Minibinder mutations against a Streptomyces recombinase domain protein

The target was a resolvase/invertase-type recombinase catalytic domain-containing protein from Streptomyces.

Target sequence: MHDIPLTPTGLVRLDAATTAVALYACDPDPDVVRGMLAAAAAVATGHGWKTAADGTVSDDCLLTQTPRTRPGWERVRSLAEQRRIHLVVVPAFGHIGFTLDEWLAEQRFLHRHGVSVATVEPMLDAFLAGAAR

Starting binder sequence: SREEIKFAVMAIYQVLKKHGESISLDEIRRKARENQEISDEIFDAAIEVAEEEGFKTLAEFVREVQ

The two are predicted to dock like this:
């Protein structure tokens, strides 16, 4: 267990025991959504993250549907506003915003409420982490 | 700008994954611009980042992730 008084705030938030997540996927095919949510759940389990109450969320829409019009995504935004989650696990970044502007808007909203995004595809995460530096 | 570059890199990867090595760089650029509203400037920056991270071409990148 870390010595909390002297550790950076970020290290406390990375502690698996205190990390709460939402799992989100959208697709018109419910079997595809089910598979994608199962994959996201496996990622969370592998890291020891706890899924928040009512934190498994989906929409039955194409990725091109504007995120602000998706009822499931609005629930994810509400969880973020309430500070109930620290991470959203999605199959790929396109699930939170299909165009650059949409993605930037949702990413900024999440970061404003202390929420980061993780993806099921680990190679993209590793590559993007290097690019983000 | 870094977040824009991250999105562009991911978008390029998804196009390459869907279409494989048969798609040209010009077609990838067009799809990114038309479907995901990625400007040519941001696209070019994303290509430079991918090359700096050790991928000499996008084809090399696709082979590494397959």
């Amino acid at each position: 267990m870390h010595d909390i008084p002297l550790t950076p705030t970020g290290l406390v938030r990375l502690d698996a025991a205190t990390t709460a997540v939402a799992l989100y996927a959208c697709d018109p095919d419910p079997d595809v959504v089910r598979g994608m949510l199962a994959a996201a759940a496996a990622v969370a389990t592998g890291h020891g993250w706890k899924t928040a109450a009512d934190g498994t969320v989906s929409d039955d829409c194409l990725l091109t549907q504007t995120p602000r019009t998706r009822p499931g995504w609005e629930r994810v935004r509400s969880l973020a506003e309430q500070r109930r989650i620290h991470l959203v696990v999605v199959p790929a970044f396109g699930h939170i915003g299909f165009t650059l502007d949409e993605w930037l808007a949702e990413q900024r909203f999440l970061h404003r409420h202390g929420v980061s995004v993780a993806t099921v595809e680990p190679m993209l995460d590793a590559f993007l982490a290097g690019a983000a530096r | 700008s870094r977040e824009e570059i991250k999105f562009a890199v991911m978008a390029i990867y998804q196009v390459l994954k869907k279409h494989g090595e048969s798609i040209s760089l010009d077609e990838i650029r067009r799809k990114a611009r038309e479907n995901q509203e990625i400007s040519d400037e941001i696209f070019d920056a994303a290509i430079e980042v991918a090359e700096e991270e050790g991928f000499k071409t996008l084809a090399e990148f696709v082979r590494e992730v397959q």

All structures and binding changes here come from a prediction model's assessment of each variant's interface, not from measurement.

The first candidate changed binder glutamine 36 to leucine in helix 2 and phenylalanine 61 to leucine in helix 4, for a predicted loss against the starting baseline. Gln36 had rested on target Phe98 and hydrogen bonded to its backbone, while Phe61 only grazed target Leu124. The variant could not be placed reliably on the target. Leucine's side chain cannot form that hydrogen bond, which may have mattered, but either mutation could have been responsible.

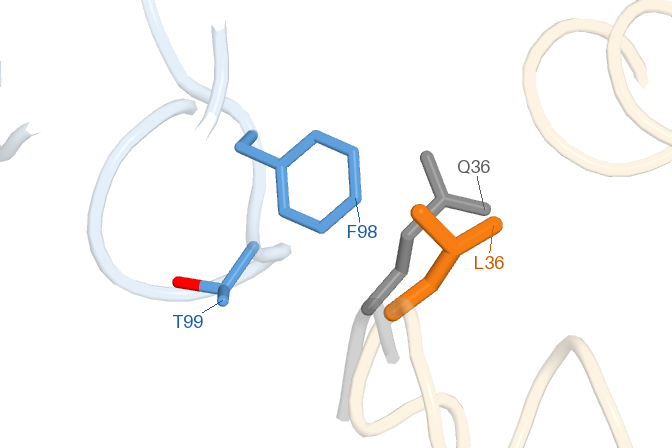
Glutamine 36 to leucine, overlaid on the baseline pose near target Phe98 and Thr99, with the old side chain gray, the new one orange and target residues blue. Each close-up shows one of several predicted models, with close polar atoms joined by dashes; some don't hold up in repeat predictions, and the text doesn't count them.

Arginine 2 to tyrosine in helix 1, together with asparagine 35 to tyrosine in helix 2, was predicted to impair binding. Binder Arg2 had lain against target Ala132 and Arg133, hydrogen bonding to the latter's backbone, and binder Asn35 had touched target Phe98. No dependable pose showed what the aromatic rings did instead.

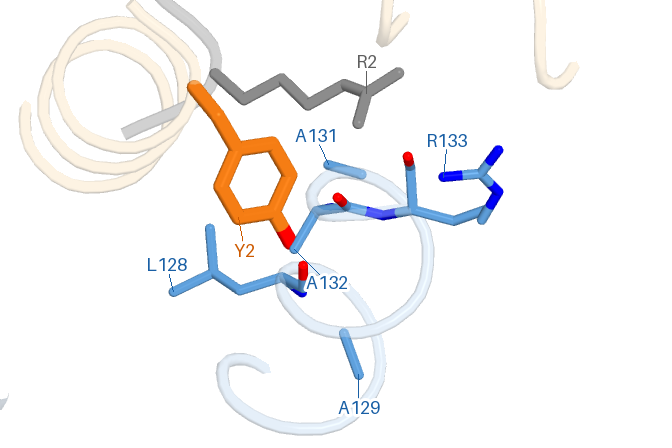
Arginine 2 to tyrosine, overlaid on the baseline pose near target Ala132 and Arg133.

Asparagine 35 to glutamate, alone, gave a large predicted gain and became the baseline. Glu35 sat against target Phe98 just as asparagine had, and elsewhere binder Glu3 picked up a contact with target Gln107. Glutamate is longer and negatively charged, but it formed no new salt bridge with the target, so the contacts do not explain the size of the gain.

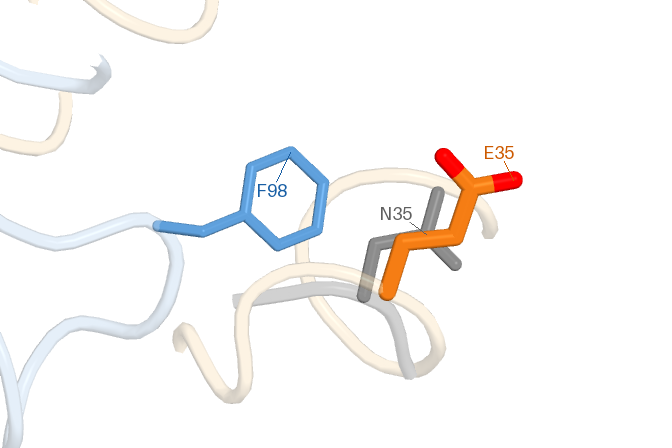
Asparagine 35 to glutamate beside target Phe98.

Next came glutamate 53 to arginine in helix 3, which was predicted to impair binding severely. In the new baseline, binder Glu53 formed a salt bridge with target Arg133. Reversing the charge would remove that attraction, a plausible cost in this particular background, although the variant's position was too uncertain to confirm it.

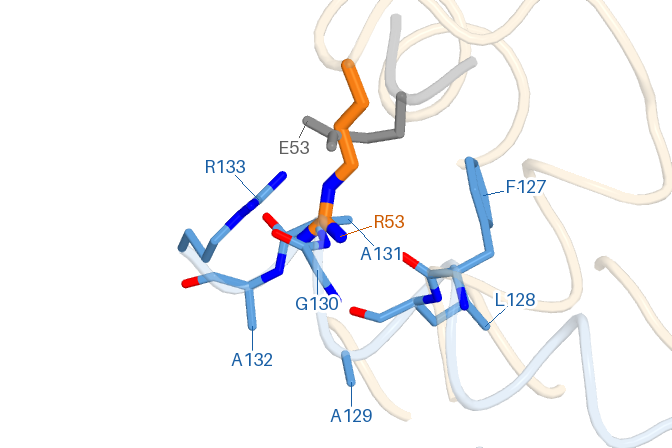
Glutamate 53 to arginine, overlaid on the baseline pose along target Phe127 through Arg133.

Glutamate 3 to leucine and methionine 10 to leucine, both in helix 1, produced a large predicted loss. Binder Glu3 had touched target Gln107, and Met10 had nestled among target Ala92, Phe93, Thr119 and Leu124. Leucine is hydrophobic like methionine but branched and shorter, so it may have fitted that patch less well. With no trustworthy pose and a second mutation present, the cause stayed open.

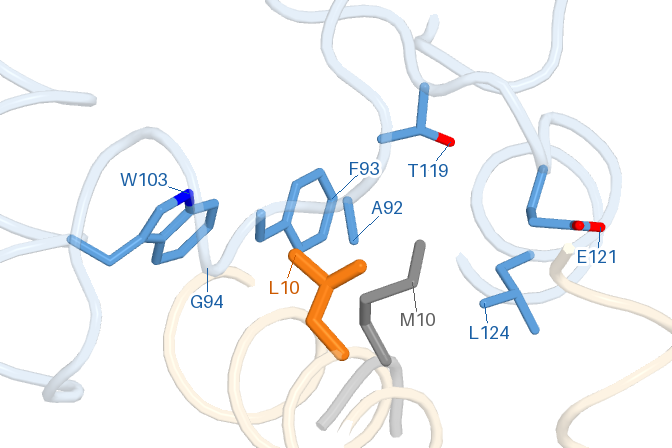
Methionine 10 to leucine, overlaid on the baseline pose among target Ala92, Phe93, Trp103, Thr119 and Leu124.

Methionine 10 to leucine was then paired with phenylalanine 55 to aspartate, and the predicted loss was again large. Besides altering the residue facing target Phe93 and Leu124, this put a charge in the binder loop where Phe55 had met target Phe127. Aspartate would be a poor partner for that ring, though the modelled complex was too uncertain to show its contacts.

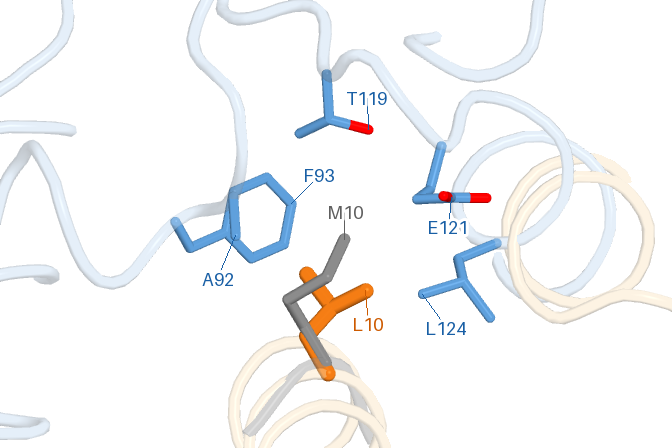
Methionine 10 to leucine, overlaid on the baseline pose near target Ala92, Phe93, Glu121 and Leu124.

Changing lysine 6 to tyrosine in helix 1 was predicted to impair binding greatly. Binder Lys6 had lain against target Phe93 and Leu128, and the variant had no reliable placement. Lysine's flexible hydrocarbon stem can follow a hydrophobic surface while its charged tip stays in water, and a broad, rigid ring may not have fitted the same space.

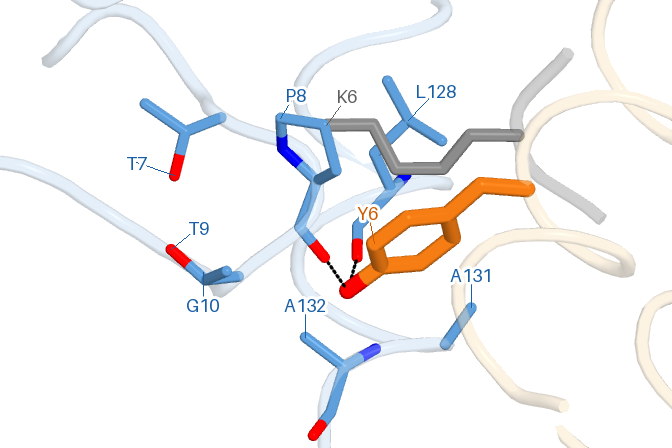
Lysine 6 to tyrosine with target Thr7 through Gly10, Leu128, Ala131 and Ala132.

Glutamate 37 to glycine, in a binder loop, combined with glutamate 53 to arginine for a predicted gain, and both were carried forward. Glu37 had touched target Thr99 while sitting near the like charge of target Asp101; Gly37 merely brushed target Leu100. Position 53 gave up its salt bridge with target Arg133, and the arginine lay along target Phe127, Gly130 and Ala131, hydrogen bonding to the Gly130 backbone. The same arginine had fared badly alone, so its effect evidently depended on position 37. Relief of charge repulsion was one possible reason, and added loop flexibility another.

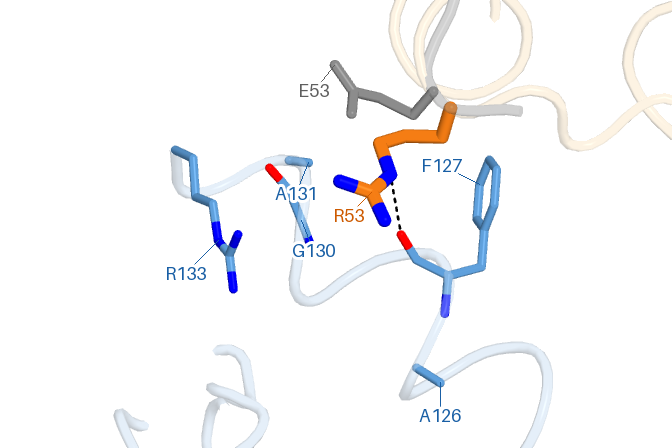
Glutamate 53 to arginine with target Phe127, Gly130, Ala131 and Arg133.

The next candidate carried phenylalanine 7 to glutamine and phenylalanine 55 to tyrosine, and showed a large predicted loss. Phe7, in binder helix 1, had been set among target Phe93, Thr99, Leu100 and Trp103, while Phe55 met target Leu124 and Phe127. No convincing pose emerged. Taking a ring out of such a hydrophobic cluster seems costly, but the added hydroxyl at position 55 could also have contributed.

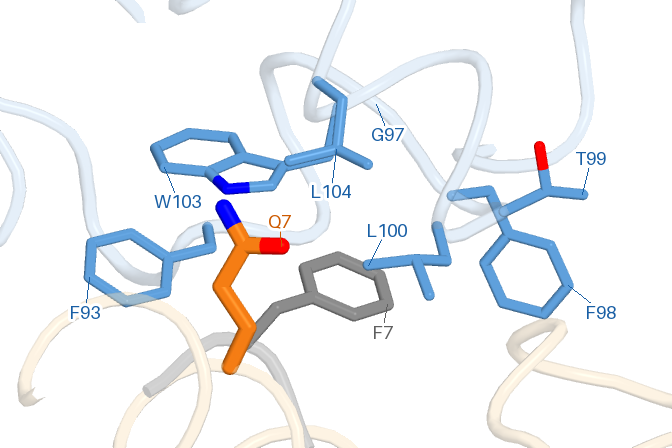
Phenylalanine 7 to glutamine, overlaid on the baseline pose among target Phe93, Thr99, Leu100 and Trp103.

With phenylalanine 7 to methionine and methionine 10 to glutamate, binding was predicted to suffer heavily. The binder lost its ring beside target Trp103 and acquired a charge where Met10 had met target Phe93 and Leu124. Either could have been unfavorable on this largely nonpolar surface, and the new contacts could not be established.

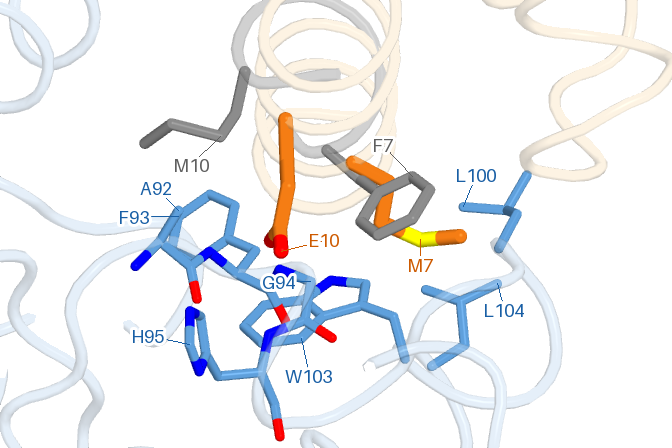
Phenylalanine 7 to methionine and methionine 10 to glutamate, overlaid on the baseline pose near target Ala92, Phe93, Leu100 and Trp103.

Alanine 50 to isoleucine in helix 3 was predicted to improve binding and joined the baseline. Both side chains only skimmed target Phe127. Elsewhere, binder Val9 gained contact with Phe127 and binder Lys6 lost contact with target Phe93. The larger side chain may have adjusted the packing between the binder's own helices, since its direct contact explained little.

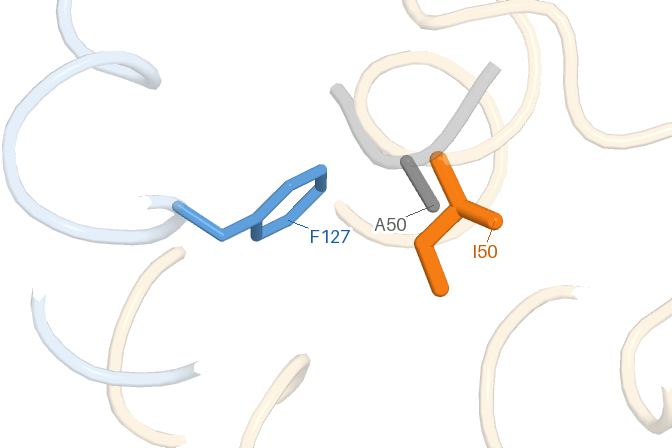
Alanine 50 to isoleucine near target Phe127.

Tyrosine 13 to phenylalanine in helix 1, with arginine 53 to glutamate, brought a large predicted loss. Binder Tyr13 had touched target Glu121 and Leu124 and hydrogen bonded to Glu121; lacking the hydroxyl, Phe13 simply rested on target Met123 and Leu124. Binder Arg53 had bonded to the backbone of target Phe127 and Gly130, whereas Glu53 touched Phe127 and Ala131 without those bonds or its earlier salt bridge. Binder Glu3 also left target Gln107, and Met10 left target Thr119. The missing hydrogen bonds were a likely cost, though the mutations could not be separated.

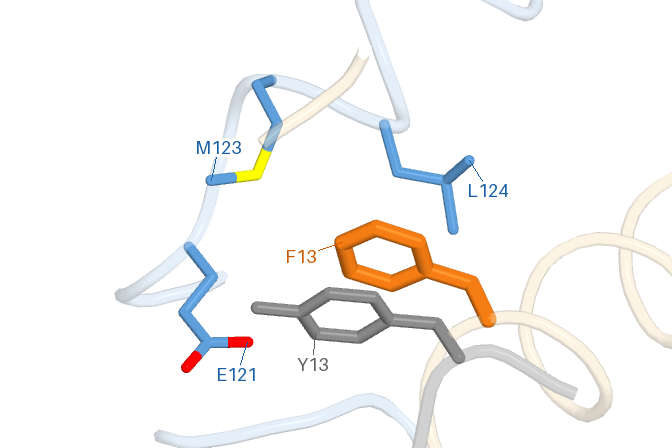
Tyrosine 13 to phenylalanine with target Glu121, Met123 and Leu124.

Methionine 10 to glutamine and glutamate 64 to alanine yielded a predicted gain, making this candidate the baseline. Binder Gln10 kept the contacts with target Ala92, Phe93 and Leu124 and exchanged Thr119 for Leu128. Position 64, in helix 4, stayed at the fringe of target Met123, but nearby binder Phe61 and Val65 gained contacts with target Leu124 and Met123, respectively. Glutamine preserves much of methionine's reach, and alanine favors helices and may have helped helix 4 settle. Neither could be credited alone.

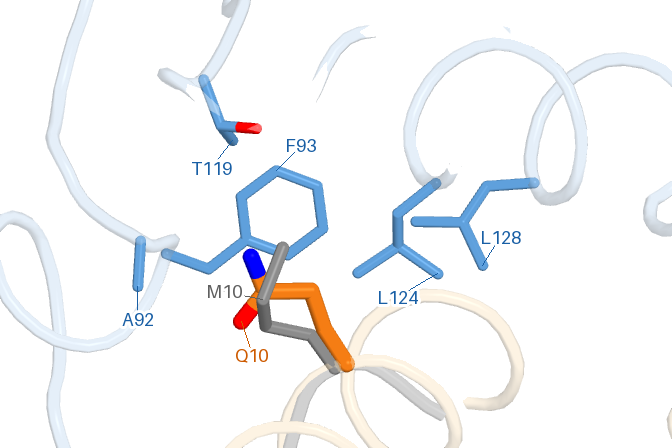
Methionine 10 to glutamine among target Ala92, Phe93, Thr119, Leu124 and Leu128.

For arginine 53 to methionine, the result was a large predicted loss. Binder Arg53 had leaned on target Phe127 and hydrogen bonded to its backbone. Methionine offers a long stem but no side-chain donor, which suggests that the polar tip mattered in this baseline. The variant itself could not be positioned with confidence.

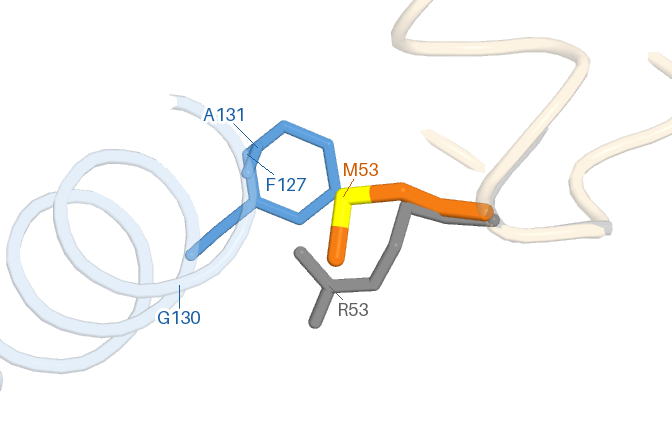
Arginine 53 to methionine, overlaid on the baseline pose near target Phe127, Gly130 and Ala131.

Glutamine 14 to arginine in helix 1 was predicted to impair binding sharply. Gln14 had sat against target Ala92, whereas Arg14 reached to target Phe98. Binder Lys6 regained target Phe93, but Gln10 lost target Leu128, and Tyr13 lost both its packing and its hydrogen bond with target Glu121. Accommodating the longer, charged residue apparently disturbed its neighbors on the helix.

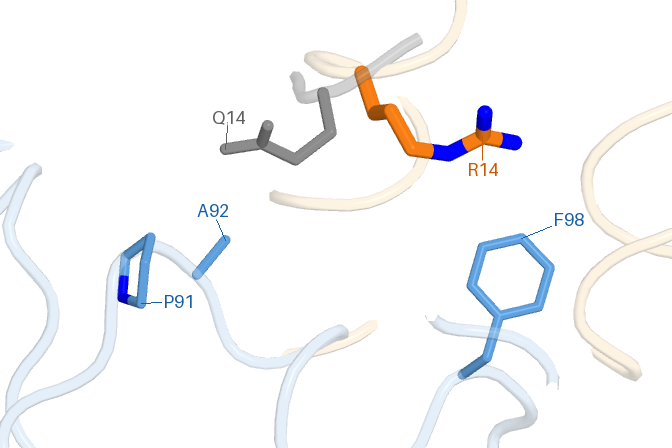
Glutamine 14 to arginine with target Pro91, Ala92 and Phe98.

Lysine 6 to glutamate plus glutamine 14 to methionine gave a predicted loss. The binder shifted, with Glu6 touching target Phe93 in place of Leu128, and Met14 touching target Glu121 as well as Ala92. Binder Gln10 gained hydrogen bonds to target Thr119 and the backbone of target Pro122, which binder Tyr13 now also touched. However, binder Glu3, Val9 and Gln10 lost target Gln107, Leu128 and Leu124, respectively. The new bonds seemingly did not repay the lost packing.

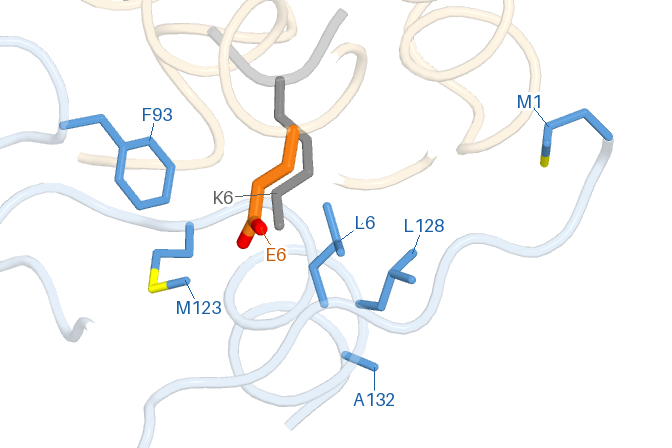
Lysine 6 to glutamate with target Phe93, Met123, Leu128 and Ala132.

A candidate with glutamine 10 to leucine and arginine 53 to tyrosine showed a large predicted loss. Binder Leu10 kept target Ala92, Phe93 and Leu124 but not Leu128. Tyr53 lay on target Phe127 and Ala131 without arginine's hydrogen bond to the backbone, and binder Val65 lost target Met123. Every candidate containing Leu10 had fared badly, though always alongside another mutation.

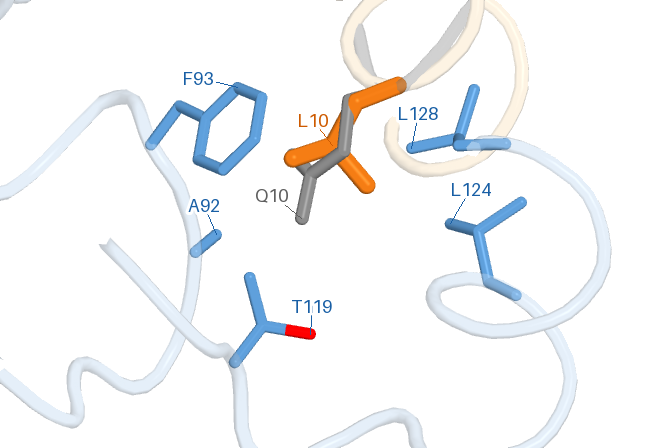
Glutamine 10 to leucine among target Ala92, Phe93, Leu124 and Leu128.

Glutamine 10 to glycine and valine 65 to leucine were together predicted to impair binding severely. Gly10 retained only a glancing contact with target Leu124. In helix 4, Val65 had met target Met123, Leu124 and Phe127, but Leu65 scarcely reached Phe127. Binder Tyr13 and Phe61 also lost Leu124, although Arg53 gained target Gly130 and Ala131. Glycine probably left a gap and may have loosened helix 1, while the larger leucine brought no extra packing.

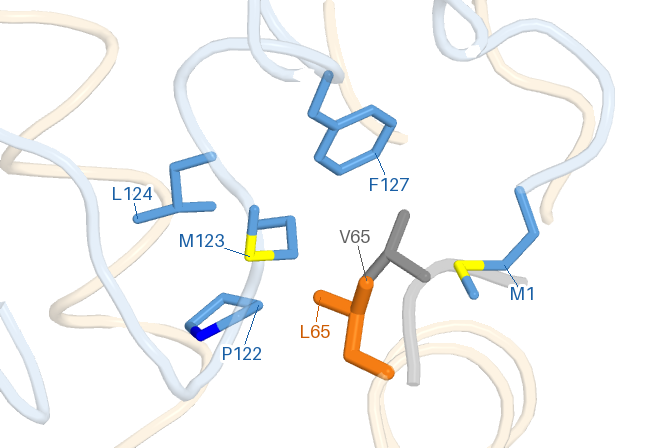
Valine 65 to leucine with target Met123, Leu124 and Phe127.

Phenylalanine 61 to isoleucine led to a predicted loss. The binder's ring had contacted target Leu124 and Phe127, whereas Ile61 made no consistent contact. Binder Gln10 lost target Leu128 and Val65 lost target Leu124, although Lys6 regained target Phe93. The shorter, branched side chain probably could not span the distance from helix 4 to the target.

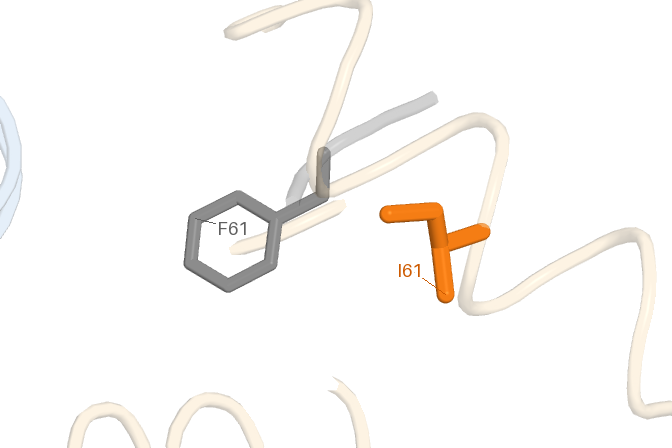
Phenylalanine 61 to isoleucine, with the baseline binder overlaid on the new pose and no target residue close enough to draw.

The best design overall was the candidate that introduced methionine 10 to glutamine and glutamate 64 to alanine. It also carried asparagine 35 to glutamate, glutamate 37 to glycine, alanine 50 to isoleucine and glutamate 53 to arginine, and showed a large predicted gain over the start, with a confidently modelled interface.

Its sequence: SREEIKFAVQAIYQVLKKHGESISLDEIRRKAREEQGISDEIFDAAIEVIEERGFKTLAEFVRAVQ

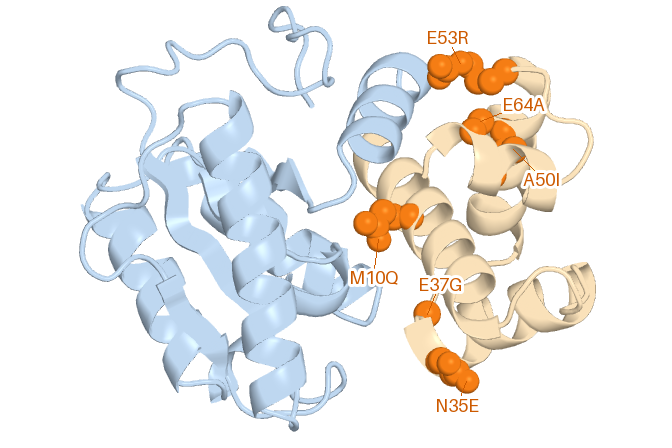
The whole final complex, with the target pale blue, the binder pale orange and side chains that differ from the start as orange spheres.

The predictions favored a binder whose helix 1 covered the target's hydrophobic surface: an aromatic Phe7 against target Phe93, Leu100 and Trp103, a flexible Lys6 and a compact Val9 against target Leu128, and a long, uncharged Gln10 between target Phe93 and Leu124. Binder Phe55, Phe61 and Val65 extended the nonpolar packing around target Phe127, with isoleucine preferred to alanine at nearby position 50.

The favored polar contacts were a hydrogen bond from binder Tyr13 and a salt bridge from Lys17 to target Glu121, and hydrogen bonds from Gln36 and Arg53 to the target backbone at Phe98 and Phe127. Glutamate was preferred at binder position 35, and Arg53 was favored only once glycine had replaced the acidic residue at position 37.

The clearest things to avoid, on these predictions, were tyrosine at binder position 6, arginine at 14, methionine at 53 and isoleucine at 61. Replacing Phe7, Tyr13, Gln36 or Phe55, or putting leucine, glutamate or glycine at position 10, was also disfavored, though that evidence came only from paired mutations.